# Designing a minibinder against a DUF1993 protein

The target was a DUF1993 domain-containing protein from Xanthomonadaceae. The site considered here spanned helices, loops and strands, and mixed nonpolar side chains with charged and polar ones.

Target sequence: MSSSKLQQIQHIFVSRLDTLSHILQVGQAHLADRDLINERLAPDMLPLGAQVAFACNQPRGFSQWCAGQPIDNIDPAAVASLEDAHALIADTRARVLAIACDDAQLDEIKRIGMGKGRYCELPGDQYVSEYLMPNLYFHITAAYAILRMLGAPVGKADFMRYLAAHIRQDG

The starting design was a 65-residue minibinder, for which no reliable bound pose was found.

Starting sequence: VDFFDLDEYDLDEQQKKFLRSMKKRAMKRFGSDEEGKKKVKEEMKIDVKAMQRDGFLMGFNPNKQ

Modelled complex:
């Protein structure tokens, strides 16, 4: 029996949330004397805490949409410490695992607000592929880049740690 | 008198909601005296600039219509 499209989306969201938690843990261990949550990649970019909040918004918003609930964005003031960041990631992960809808949800049209009265409408599978996944990766990459710029020993293997369980060895 | 008025900027209501939350946190970090307000203003100018550039795709509530 093959995995459903929903189960595949859940696996992706969970594994990328685990990546975010992992790179934060590495940064925390190696940069313990820095106020990491307030660090920025560039002078005109939002700080690490906001990058974590926006990364979590993507799978969290998906879970709320699947439950027929209004989507509420995470309060960025709530991510004021690495402890807050880890708690948010864990809560988001639990919400993704609790999704109970079926693949029919992915045929439903999602209206996506683009600000200033603009919007687009996409089927749920394109809502995931065109909007949620790019945003998720953008914000996790921003978090990675902040940590790496500051000297955390994170590399591509840390970013793609979810592949470790799939690695095999030729005889 | 509001020392940093978000209504003066080209921002939608979800962007303003986010920025009000960031202002509140900045005030806790820097304090509410005159020196603290100056630092909050400097931080808020950064956050507004970032929001004006990228905010519509940062994963805010995607439907306000």

Nothing here was measured experimentally: all structures and binding effects were computational predictions. Each candidate was compared with the parent sequence, meaning the best design up to that point, and all substitutions were in the binder.

## The second helix and the N-terminal loop

The first candidate changed Ile46 to Met in the second helix, and its predicted engagement with the target intensified greatly. The binder now had a defined pose, with Met46 lying against target Arg40 and Pro43. Methionine is longer than isoleucine and unbranched near the backbone, so it may have reached their nonpolar surfaces more easily. This candidate became the parent sequence.

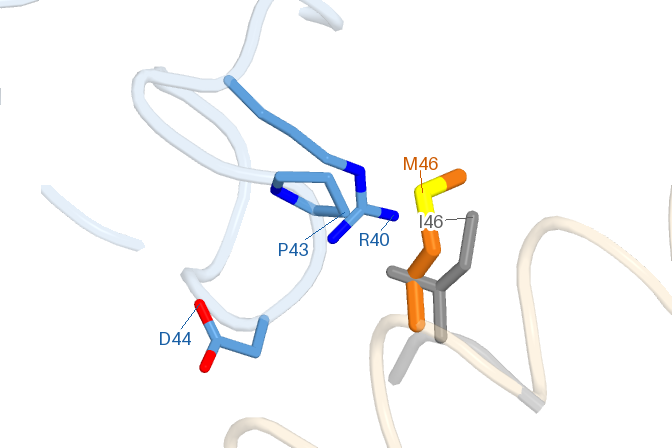
Ile46 to Met, with the old side chain in gray, the new one in orange, and target Arg40, Pro43 and Asp44 in blue. The close-ups each come from a single predicted structure, whose polar contacts are dashed; the text goes by what most predictions agree on, which may be fewer bonds.

With Asp10 to Arg, in the N-terminal loop, the modelled binder held the target about as firmly. Asp10 had formed a salt bridge with target Lys116, whereas arginine found no lasting partner, and some packing shifted elsewhere. Tolerance of a charge reversal suggested that the bridge contributed little. The parent sequence was kept.

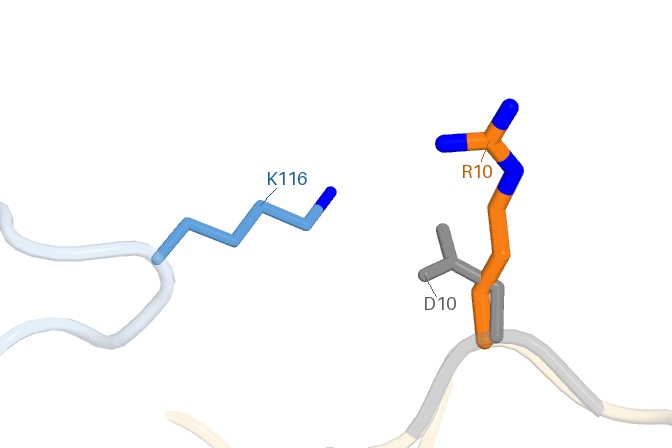
Asp10 to Arg, shown with target Lys116.

With Asp10 to Ser, the binder was predicted to grip the target about the same. The serine hydroxyl replaced the salt bridge with a hydrogen bond to target Lys116, again suggesting that a negative charge was optional here. Asp10 stayed.

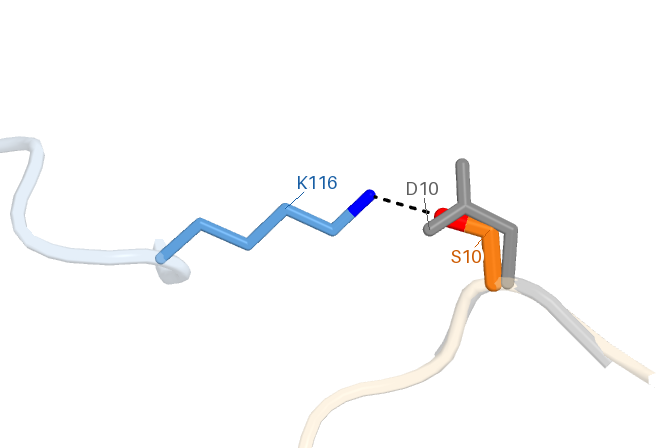
Asp10 to Ser, shown with target Lys116.

## The helical faces and their flanking loops

The next candidate combined Phe18 to Lys, in the first helix, with Met46 to Arg, and the prediction was worse binding. Phe18 had nestled against target Leu46, Phe54 and Pro76, while lysine only grazed Asn73, Asp75 and Pro76. Binder Arg46 still lay against target Arg40 and Pro43, but brought two positive charges together. Lost nonpolar packing, repulsion or both could have been responsible, and neither substitution was kept.

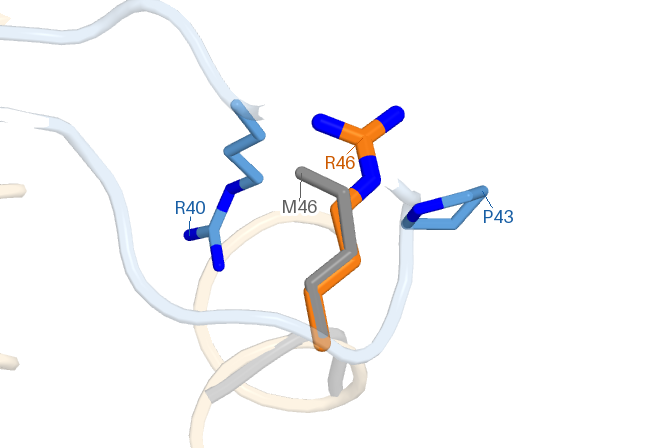
Met46 to Arg, shown with target Arg40 and Pro43.

When Arg29 to Phe, in the first helix, was paired with Phe60 to Tyr, in the C-terminal loop, computed engagement faded sharply. Arg29 had rested on target Asn38 and Phe60 on target Phe54, but the candidate could no longer be placed reliably. With no new contacts to inspect, the loss could not be assigned to either the removed charge or the added hydroxyl. Both were discarded.

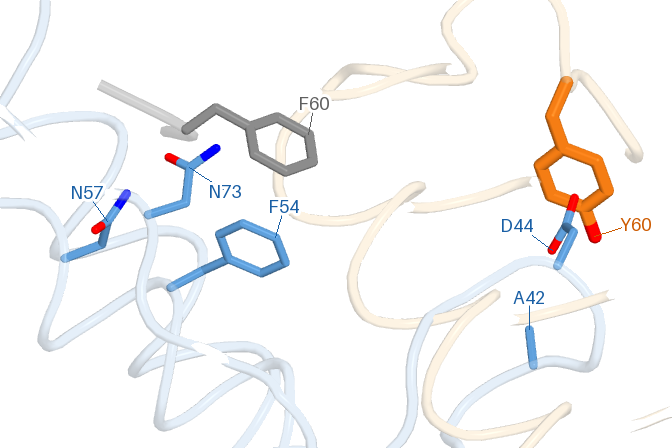
Phe60 to Tyr, laid onto the parent pose, with target residues including Phe54, Asn57 and Asn73.

With Asp12 to Glu, in the N-terminal loop, the binder was expected to hold the target about as firmly. Aspartate had only brushed target Gly115 and Lys116, while glutamate, one carbon longer, made a hydrogen bond to the Lys116 backbone. Such a bond may gain little when it replaces one to water. Asp12 remained.

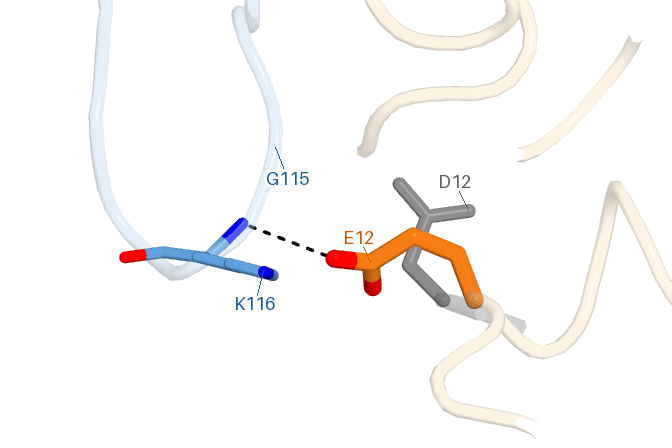
Asp12 to Glu, shown with target Gly115 and Lys116.

With Glu43 to Ala in the second helix and Leu57 to Tyr in the C-terminal loop, the modelled binder gripped the target worse. Alanine gave up a salt bridge to target Arg40, and binder Met46 lost its packing on that arginine too. Tyr57 lay against target Met114, as leucine had, and added a backbone hydrogen bond to target Asn135. Loosening around Arg40 was a plausible cause, although neither substitution was tested alone. The pair was dropped.

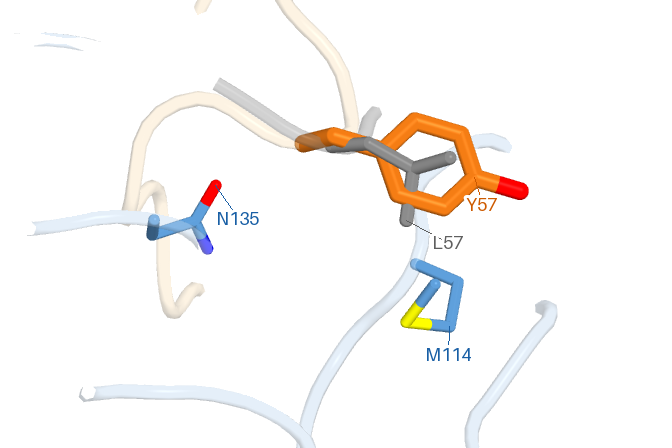
Leu57 to Tyr, shown with target Met114 and Asn135.

For Met46 to Trp together with Phe56 to Ile, in the C-terminal loop, the forecast was essentially no change in binding. Tryptophan kept contact with target Pro43 and exchanged Arg40 for Asp44, while isoleucine took over phenylalanine's packing on target Met114. Both positions seemed to accept another large nonpolar side chain, though opposing effects could have cancelled. The parent sequence stood.

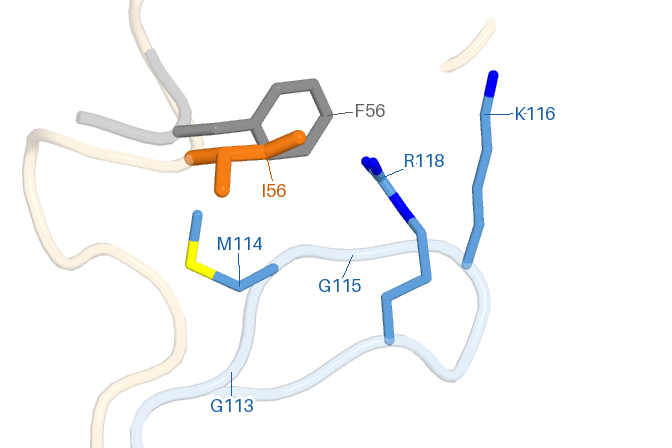
Phe56 to Ile, shown with target Gly113, Met114, Gly115, Lys116 and Arg118.

Changing Arg25 to Gln, in the first helix, left predicted engagement roughly steady. Arginine had made hydrogen bonds to target Asn38 and the Val79 backbone and leaned on Ala80, whereas the shorter glutamine simply rested on Ala77. The salt bridge from binder Glu43 to target Arg40 also disappeared. The contacts did not explain why these losses cost so little. Arg25 was retained.

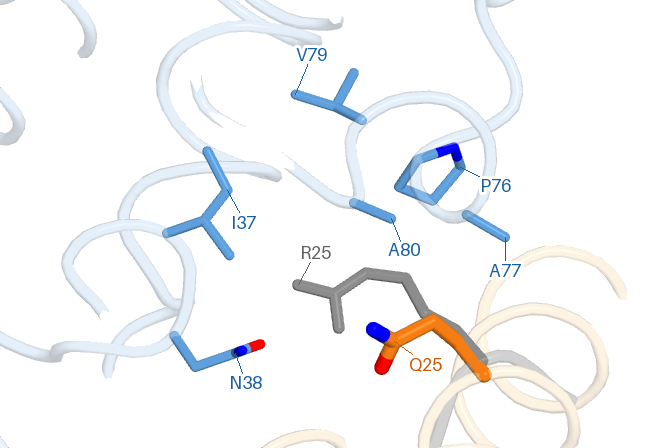
Arg25 to Gln, with target residues including Asn38, Ala77, Val79 and Ala80.

## Around the C-terminal loop

With Gly59 to Phe, in the C-terminal loop, the binder was predicted to hold the target more firmly. Glycine, lacking a side chain, had only skimmed target Phe54 and nearby residues. The new ring settled against target Phe54 and Asn73. Binder Phe60 meanwhile moved from target Phe54 to Ile71 and gained a backbone hydrogen bond to Asn73. The benefit probably came from covering an aromatic surface and reseating the loop. This candidate became the parent sequence.

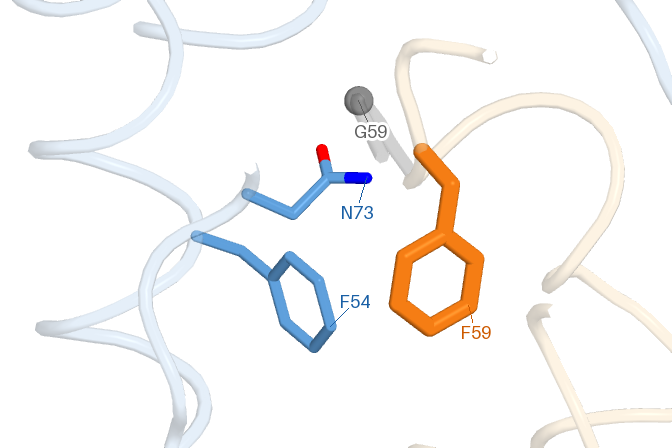
Gly59 to Phe, with the earlier binder laid onto the new pose, beside target Phe54 and Asn73.

With Ser32 to Thr, in the loop between the helices, and Gln65 to Lys, at the C-terminus, the modelled binder gripped the target better. Neither new residue made a persistent contact, and of the old pair only Gln65 had even grazed the target, at Arg111. Elsewhere, binder Met58 gained a backbone hydrogen bond to target Gln58, and binder Phe18 traded target Leu46 for Asn73 and Asp75. Direct contacts did not explain the gain, and neither substitution could be credited alone. Both entered the parent sequence.

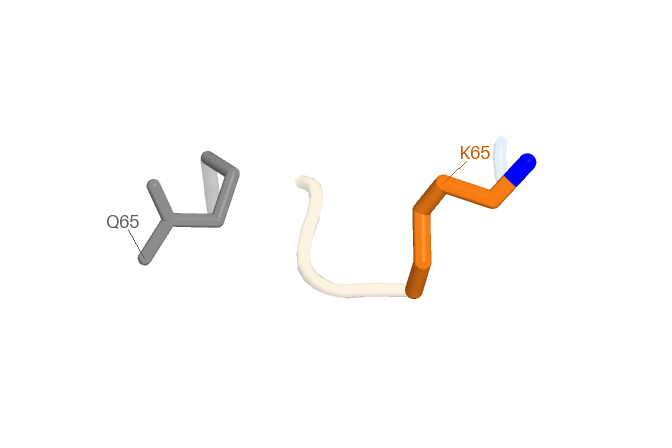
Gln65 to Lys, with the earlier binder laid onto the new pose and no target residue near enough to draw.

Met51 to Phe, in the second helix, came with Pro62 to Ser, in the C-terminal loop, and the expected result was little change in binding. Phe51 pressed on target Phe54, which methionine had scarcely reached. Unlike proline, Ser62 engaged the target, bonding to the Arg111 backbone and touching Ile112. However, binder Leu57 lost its backbone hydrogen bond to target Asn135, and binder Met58 came away from target Leu46 and Phe54. Gains and losses may have balanced, and the pair was not adopted.

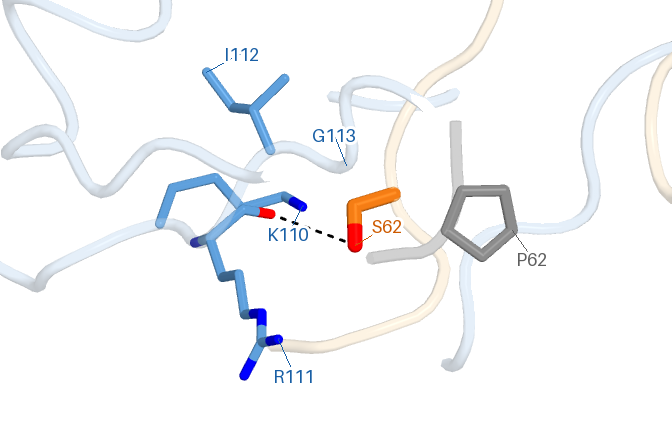
Pro62 to Ser, with the earlier binder laid onto the new pose, beside target Lys110, Arg111, Ile112 and Gly113.

## The first helix and the surface around target Asp75

When Ser21 was changed to Asp, in the first helix, predicted engagement faded. Serine had formed a hydrogen bond with target Asp75, and the replacement set one carboxylate beside another. Binder Phe18 also lost contact with target Phe54, Asn73 and Asp75. Exchanging a hydrogen bond donor for a repelling charge probably disturbed this face of the helix. Ser21 stayed.

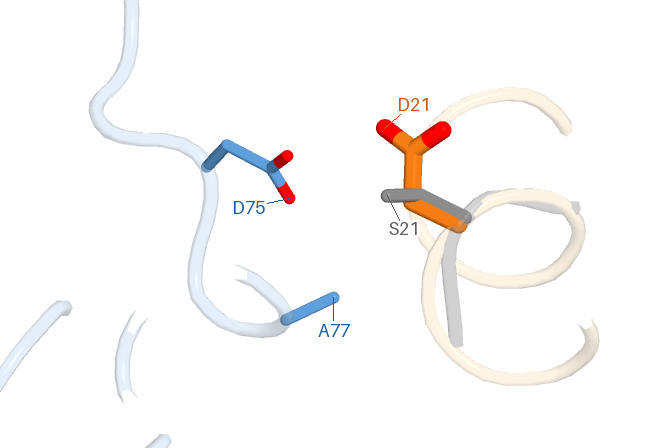
Ser21 to Asp, shown with target Asp75 and Ala77.

With Arg25 to Met, the binder held the target about as firmly in the prediction. Arginine's hydrogen bonds to target Asn38 and the backbone of Ala77 and Val79 vanished, but methionine lay along Pro76, Ala77 and Ala80. As with glutamine earlier, modest packing appeared sufficient here. The parent sequence was unchanged.

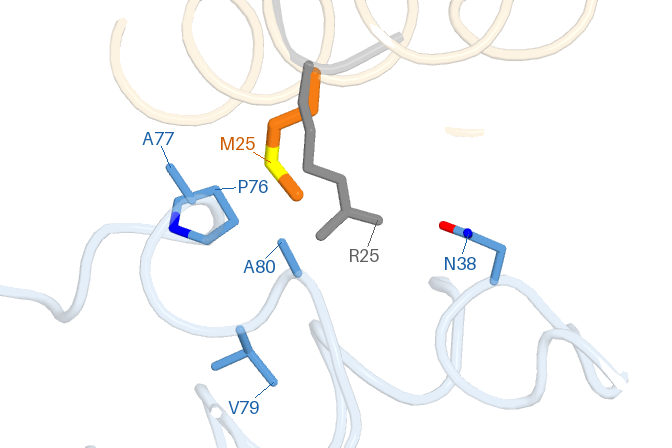
Arg25 to Met, shown with target Asn38, Pro76, Ala77, Val79 and Ala80.

With Phe18 to Met, the computed grip was about the same. Methionine preserved the packing on target Phe54, Asn73 and Pro76, giving up only Asp75. Considered alongside the earlier lysine, which made little contact, this suggested that nonpolar bulk mattered more than an aromatic ring. Phe18 was kept.

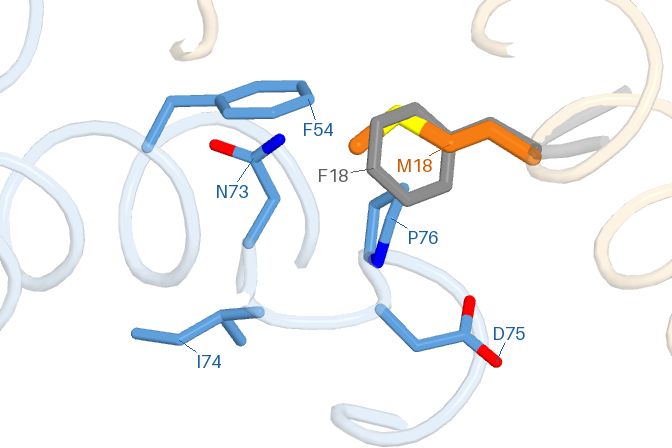
Phe18 to Met, shown with target Phe54, Asn73, Ile74, Asp75 and Pro76.

## The middle of the interface and its edges

For Ala50 to Phe, in the second helix, the prediction was far worse binding. Alanine had fitted against target Met45 and Leu46, whereas phenylalanine touched only Leu46 and the whole pose shifted. A space suited to a methyl group apparently could not take a ring without displacing the binder. Ala50 remained.

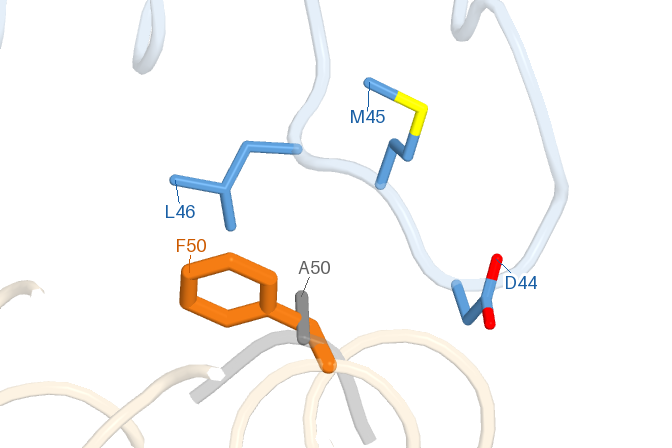
Ala50 to Phe, shown with target Asp44, Met45 and Leu46.

Asp12 to Glu was then tried on the current parent sequence, and modelled engagement stayed about level. Where aspartate had just brushed target Gly115, glutamate lay against Gly115 and Lys116 and bonded to the Lys116 backbone. Extra contact from this loop again brought no clear benefit, and the substitution was left out.

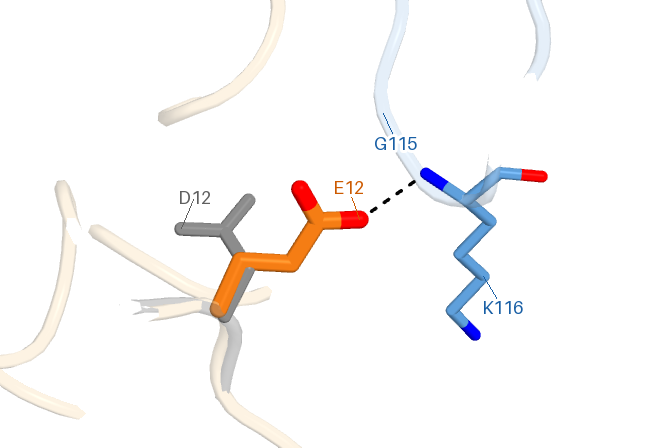
Asp12 to Glu, beside target Gly115 and Lys116.

With Arg25 to Gln, also repeated on the current parent sequence, the binder was expected to hold the target about as firmly. Glutamine lost arginine's hydrogen bonds and kept only the packing on target Ala80. This supported the inference that those bonds were dispensable, but offered no advantage over Arg25, which stayed.

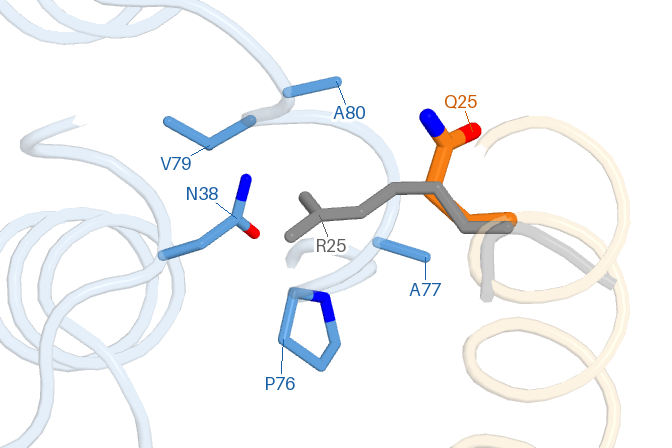
Arg25 to Gln, beside target Asn38, Pro76, Ala77, Val79 and Ala80.

## The interface as a whole

The best design carried Ile46 to Met, Gly59 to Phe, Ser32 to Thr and Gln65 to Lys. It had a confidently modelled interface and was predicted to bind far better than the start.

Final sequence: VDFFDLDEYDLDEQQKKFLRSMKKRAMKRFGTDEEGKKKVKEEMKMDVKAMQRDGFLMFFNPNKK

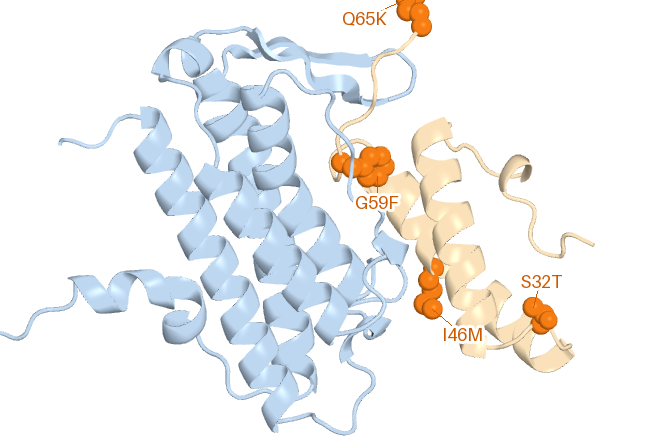
The final complex, with the target in pale blue, the binder in pale orange and the side chains that differ from the start as orange spheres.

The predictions favored a long nonpolar side chain at binder position 46, against target Arg40 and Pro43, and phenylalanine at 59, against target Phe54 and Asn73. The surrounding loop, from binder Phe56 to Phe60, combined nonpolar packing with backbone hydrogen bonds. On the helices, the predictions favored nonpolar bulk at 18, a small hydrogen bond donor at 21 and a small side chain at 50. Complementary charges completed this face, with binder Glu43 and Asp47 meeting target Arg40, and binder Arg53 meeting target Asp44. Binder positions 10, 12 and 25 tolerated every replacement tried, while Thr32 and Lys65 helped as a pair for unclear reasons.

The predictions argued against bulk at binder position 50 and a negative charge facing target Asp75. Paired substitutions gave less specific warnings, against Lys18 with Arg46, Ala43 with Tyr57, and especially Phe29 with Tyr60.